The target is a bacterial dihydrofolate reductase, with the sequence: MLVSIIVAMAKNRVIGRKGELPWHLPSDLQRFKQLTMGHTLVMGRRTFESIGRVLPGRRTIVLSRDPDYSAADCAVATNIKTALQLASPAEELFICGGADIYRQTLPLVEKIYLTELDVEIEGDRHFPTVSSREFEIIQTLQIEDKLNYRFSILQRCA

The starting design is a minibinder of 89 residues: SYASEEDKEFRKELEEERDDLLDELVKKAKKIKTPSEKRKLIKKLKEKLRKRLEKIEKKFNASPEQKKYAENMEKDFEDDMYDLLFMLQ

The site centres on a largely hydrophobic pocket lined by target residues F32, L41, M43, T47, I51, L55 and C96, with the basic side chains of K33, R53 and R58 nearby. The binder's third helix covers this region, its first helix lies against target H24 and K146, and its second reaches target S50 and G52. All structures and binding outcomes described here are computational predictions rather than measurements. Each variant is built on the best design so far; changed residues always belong to the binder, and their contact partners to the target.

## Variant 1

D80→Q + Y82→F + F86→Y alters the third helix, where D80 forms a salt bridge with K33, Y82 rests against I51 and R53, and F86 fills the pocket. These changes leave the predicted hold on the target looser than in the starting design.

Q80 only grazes L29, and F82 loses I51. Y86 gains a hydrogen bond to the C96 backbone but loses L41 and M43, while binder D79 loses its salt bridge to R53. A hydroxyl may suit the nonpolar pocket poorly, although the lost charge pairs could also matter.

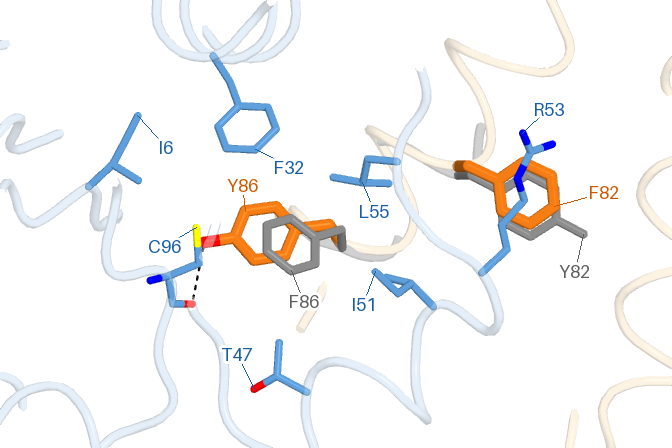
F86→Y and Y82→F near target F32, R53 and C96, with old side chains gray, new ones orange and target residues blue. Throughout, dashed lines are the polar contacts of just the one model drawn; a bond that most other predictions lack is treated as absent in the text.

## Variant 2

M87→I + Q89→M replaces a methionine lying against D28, L29 and F32, and the terminal glutamine, which touches T47 and hydrogen bonds to S50. The variant is expected to bind worse than the starting design.

I87 no longer reaches D28, and M89 contacts T47, S50 and I51 without the hydrogen bond. Added nonpolar contact apparently fails to repay the lost reach and polar pairing.

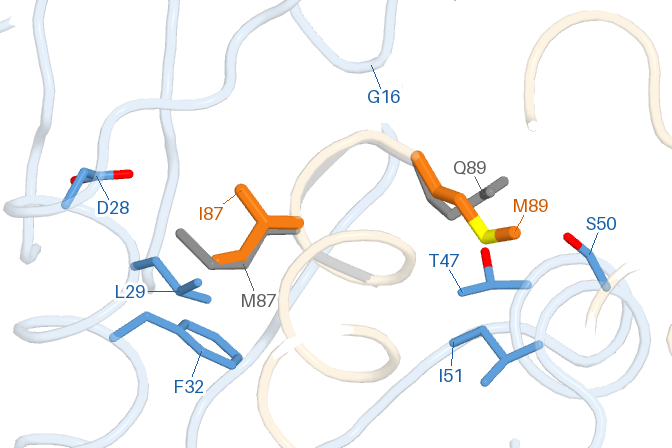
Q89→M and M87→I beside target D28, L29, F32, T47 and S50.

## Variant 3

F86→Y + M87→D + L88→A changes three consecutive hydrophobic residues: F86 in the pocket, M87 against D28, L29 and F32, and L88 against L21. The set amounts to a large downgrade in predicted binding.

No reliable bound arrangement emerges, so the new contacts are unknown. One plausible cost is burying the charge of D87 beside hydrophobic residues and the target's acidic D28.

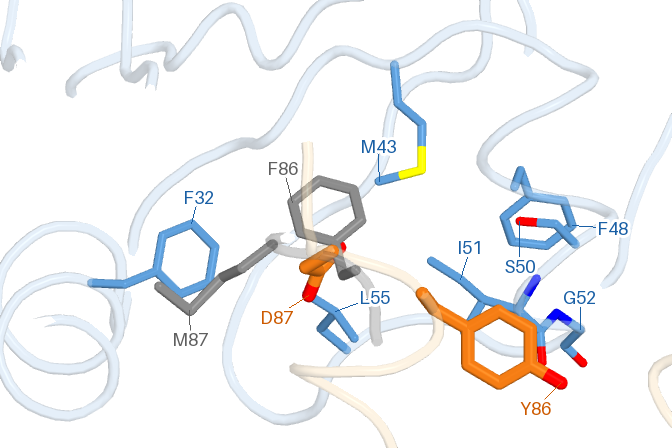
F86→Y and M87→D, laid onto the earlier design's pose, near target F32, M43 and L55.

## Variant 4

In P35→L + Y82→E + Q89→R, the original proline meets G52 from the second helix, the tyrosine covers I51 and R53, and the glutamine engages T47 and S50. Predicted affinity is far lower than for the starting design.

The binder cannot be placed with confidence. Glutamate removes an aromatic packing surface, and arginine may fit poorly where glutamine meets S50.

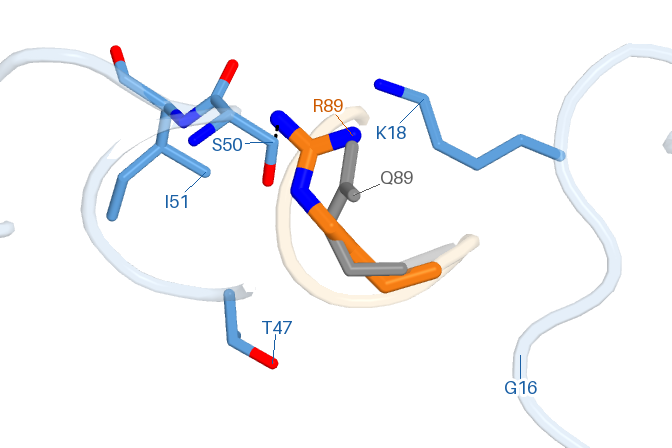
Q89→R among target K18, T47, S50 and I51.

## Variant 5

D23→L + D79→E + M87→N affects both main contact helices. D23 hydrogen bonds to H24 and pairs with K146, D79 pairs with R53 and touches P56, and M87 meets D28, L29 and F32. The result is predicted to be a much poorer binder than the starting design.

Its position on the target is unresolved. Leucine cannot make the polar bonds of D23, and asparagine is shorter and more polar than methionine, so either could contribute.

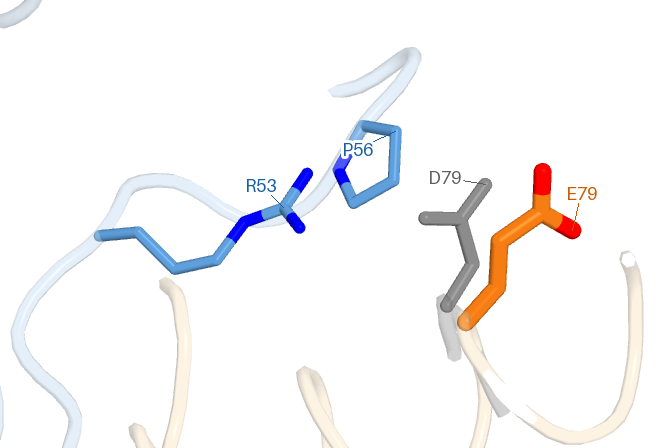
D79→E, superimposed on the earlier design's pose, with target R53 and P56.

## Variant 6

K38→R + D83→P replaces a second-helix lysine bonded to the S50 backbone and a third-helix aspartate paired with R58. The modelled hold becomes far looser than that of the starting design.

There is no dependable structure to inspect, but proline is the likelier cause, since it removes both the charge and a backbone hydrogen bond donor within a helix.

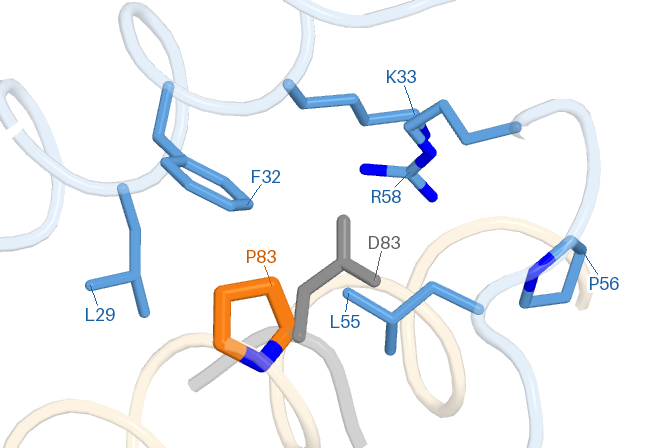
D83→P near target F32, K33 and R58.

## Variant 7

L22→I + K38→D + L84→R changes two leucines that meet H24 from the first and third helices, along with the lysine at the S50 backbone. This variant is expected to bind far worse than the starting design.

Its contacts remain uncertain. Aspartate cannot replace lysine as a hydrogen bond donor, and R84 may introduce charge where nonpolar packing is preferred.

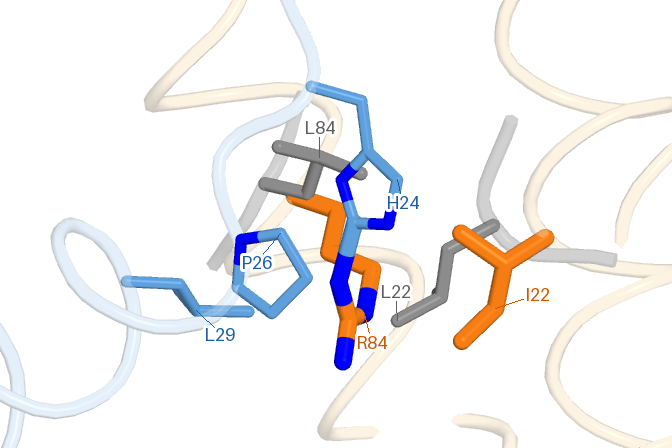
L84→R and L22→I around target H24, P26 and L29.

## Variant 8

D19→N + D23→Y + D83→W replaces three aspartates: D19 against H24 and P26, D23 bonded to H24 and K146, and D83 paired with R58. Together they are a severe downgrade to computed binding.

No convincing complex is obtained. Exchanging two salt bridges for bulky aromatic rings is a reasonable, though unconfirmed, explanation.

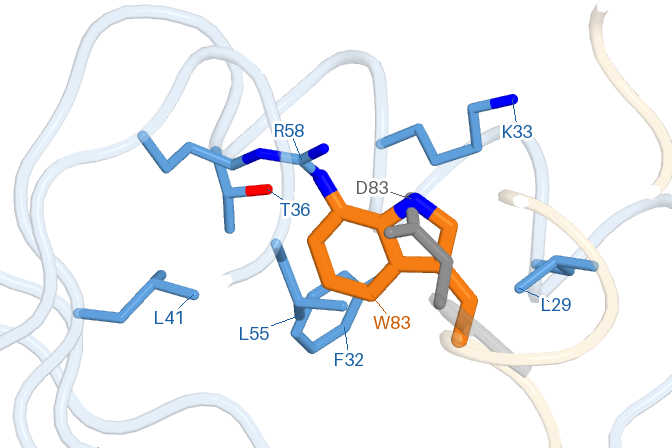
D83→W beside target F32, K33, L55 and R58.

## Variant 9

P35→E + E78→L alters the proline against G52 and a third-helix glutamate paired with R53. Computed affinity falls far below that of the starting design.

The binding geometry is uncertain. Leucine cannot offset the charge of R53, and E35 may be awkward to accommodate against the target backbone.

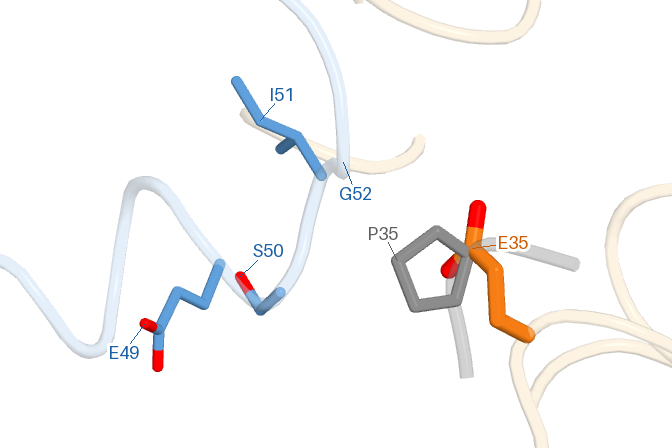
P35→E next to target E49, S50, I51 and G52.

## Variant 10

K38→L + D80→R replaces the hydrogen bond donor to the S50 backbone and the acidic partner of K33. The prediction is for a far poorer binder than the starting design.

Without a trustworthy placement, the reasons are only inferred: L38 has no side-chain donor, and R80 probably repels K33.

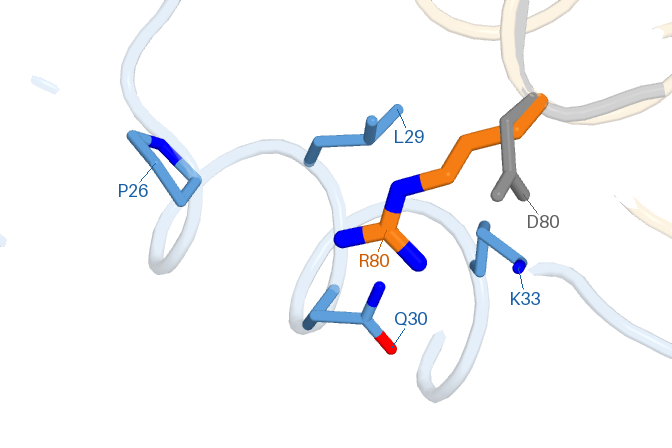
D80→R, laid onto the earlier design's pose, near target L29, Q30 and K33.

## Variant 11

L22→Y + K30→A + L84→F enlarges both leucines at H24 and shortens a first-helix lysine that just brushes G19. The predicted grip is looser than that of the starting design.

Both rings keep contact with H24, and F84 adds L29, but binder D19 loses H24 and binder Y82 loses I51. The extra bulk may shift the packing elsewhere.

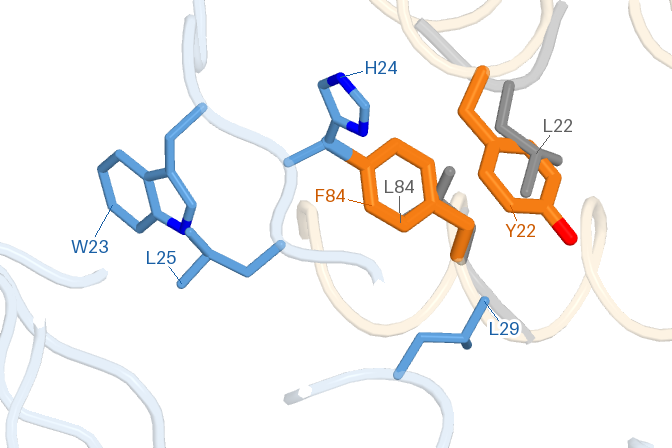
L84→F and L22→Y around target W23, H24 and L29.

## Variant 12

D23→E + D79→K + Y82→M changes the partner of H24 and K146, the aspartate at R53 and P56, and the tyrosine over I51 and R53. The variant is predicted to bind less well than the starting design.

New contacts cannot be assigned reliably. Placing K79 beside the positive R53 is a likely penalty, though the other changes may share responsibility.

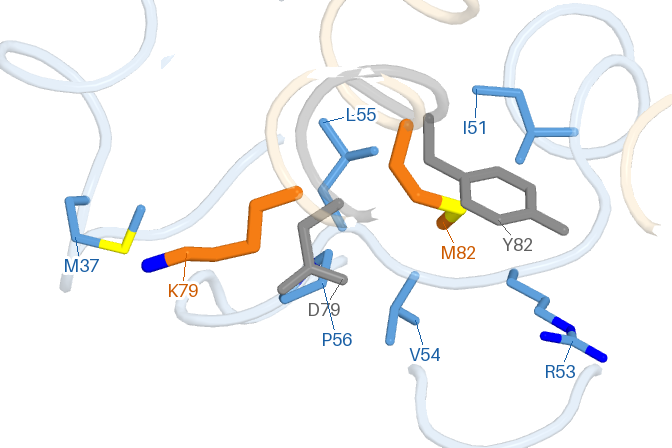
Y82→M and D79→K near target I51, R53 and P56.

## Variant 13

D19→N + P35→A + D80→N alters the first-helix contact with H24 and P26, the proline at G52 and the salt bridge to K33. The combination is an upgrade to predicted binding, and all three changes are carried forward.

N19 keeps both contacts, A35 lightly skims E49 through G52, and N80 hydrogen bonds to K33. Binder D83 also gains contact with K33, while binder F86 loses I51. The amides may preserve the fit of aspartate at a lower cost of shedding water, but no single change can be credited.

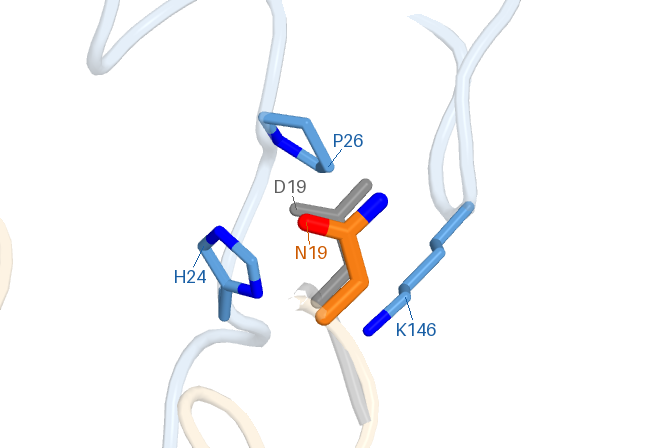
D19→N with target H24, P26 and K146.

## Variant 14

V26→M + K30→E + F86→Y is made in this new background, where first-helix V26 rests on H24, K30 grazes L21 and F86 occupies the pocket. Predicted affinity is much lower than for the best design so far.

The bound arrangement is unresolved. Every variant containing Y86 fares poorly, consistent with a pocket that disfavors the hydroxyl, although other changes always accompany it.

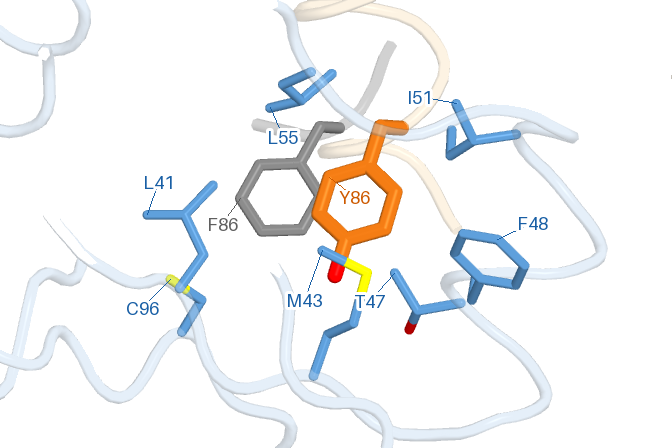
F86→Y, superimposed on the earlier design's pose, among target L41, M43, L55 and C96.

## Variant 15

In E13→A + L88→K + Q89→H, only Q89 has stable contacts beforehand, touching T47 and I51 and hydrogen bonding to S50. The result is expected to be a far poorer binder than the best design so far.

No clear binding mode is found. Disruption of the glutamine's contacts is the simplest inference, but it is not tested alone.

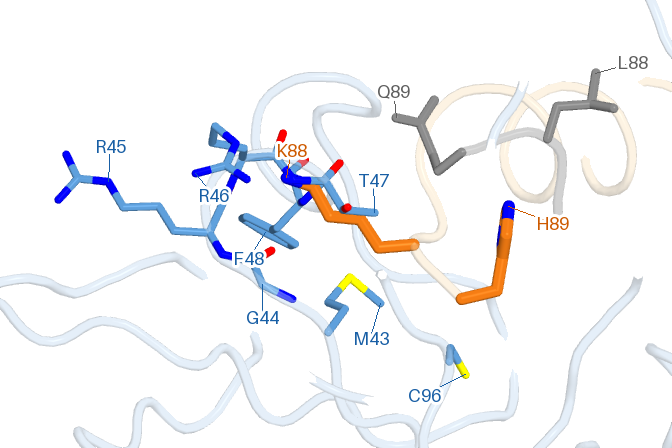
Q89→H and L88→K, laid onto the earlier design's pose, near target R45, R46, T47 and C96.

## Variant 16

F86→L + L88→K changes the pocket residue, which touches F32, L41, M43, T47, L55 and C96, and a leucine with no persistent partner. The pair leaves the modelled hold tighter than in the best design so far, and both changes are kept.

L86 gives up L41 and T47 but gains I51, and K88 lies against E20 and H24. On the first helix, D23 adds a hydrogen bond to the H24 backbone, and V26 meets P22 and W23. A smaller pocket residue may let the binder settle closer, while lysine may complement the acidic E20; the two effects cannot be separated.

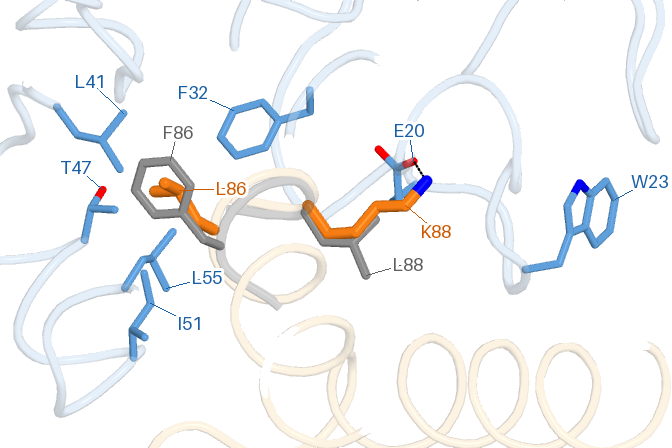
F86→L and L88→K with target E20, W23, F32, I51 and L55.

## Variant 17

D23→E + R50→K lengthens the aspartate that touches W23, hydrogen bonds to the backbone and side chain of H24, and pairs with K146. Binder R50, on the second helix, has no lasting target contact. The variant is expected to bind worse than the best design so far.

E23 retains K146 but loses W23 and H24, while K50 remains uninvolved. Binder V26 also loses W23, and binder K30 its bond to the E20 backbone. Glutamate probably supplies the charge but is too long for the local hydrogen bonds.

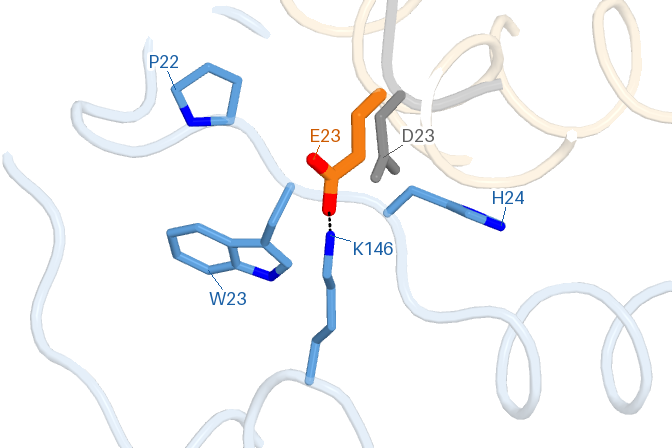
D23→E beside target P22, W23, H24 and K146.

## Variant 18

D23→E + A29→S + Q89→H changes the same partner of W23, H24 and K146, a first-helix alanine without stable contacts, and the glutamine at T47 and S50. It is a downgrade in predicted binding from the best design so far.

E23 again keeps only K146, and S29 scarcely reaches R17. H89 touches T47 and G97 and bonds to the backbones of R17 and C96, but loses S50. These gains apparently do not offset the hydrogen bonds lost at H24 and S50.

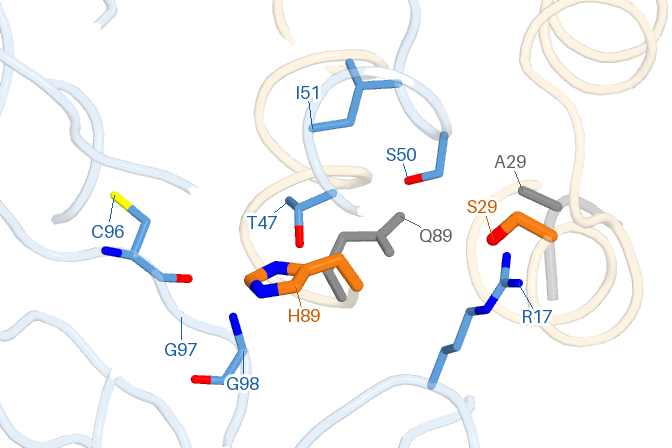
Q89→H and A29→S near target R17, T47, S50 and C96.

## The resulting design

The best design overall is variant 16, which carries D19→N + P35→A + D80→N + F86→L + L88→K. Its interface is modelled with confidence, and its predicted binding is far better than that of the starting design. Its sequence is: SYASEEDKEFRKELEEERNDLLDELVKKAKKIKTASEKRKLIKKLKEKLRKRLEKIEKKFNASPEQKKYAENMEKDFEDNMYDLLLMKQ

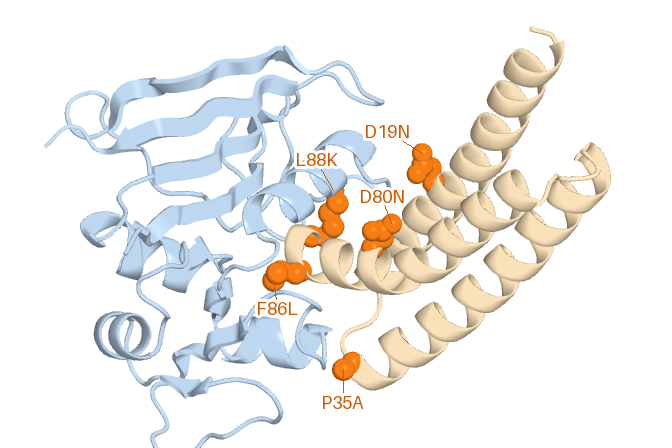
The whole final complex, with the target pale blue, the binder pale orange and side chains that differ from the start as orange spheres.

The predictions favor a hydrophobic centre on the binder's third helix: leucine at 86 in the pocket, methionine at 87 against target L29 and F32, leucine at 84 against H24 and L29, and tyrosine at 82 over I51 and R53. Around it, they favor acidic residues at binder positions 78, 79 and 83 near the target's arginines, and asparagine at 80 facing K33.

At the edges, the preferred binder has a short aspartate at 23 linking target H24 and K146, asparagine at 19, a small residue at 35, lysine at 88 near target E20, and K38 and Q89 hydrogen bonding to target S50. Because the changes are tested in groups, each preference remains an inference. With that limit, the predictions argue against polar groups at 86 and 87, positive charge at 79 and 80, proline within the third helix, aromatic bulk at 22 and 84, and a longer side chain at 23.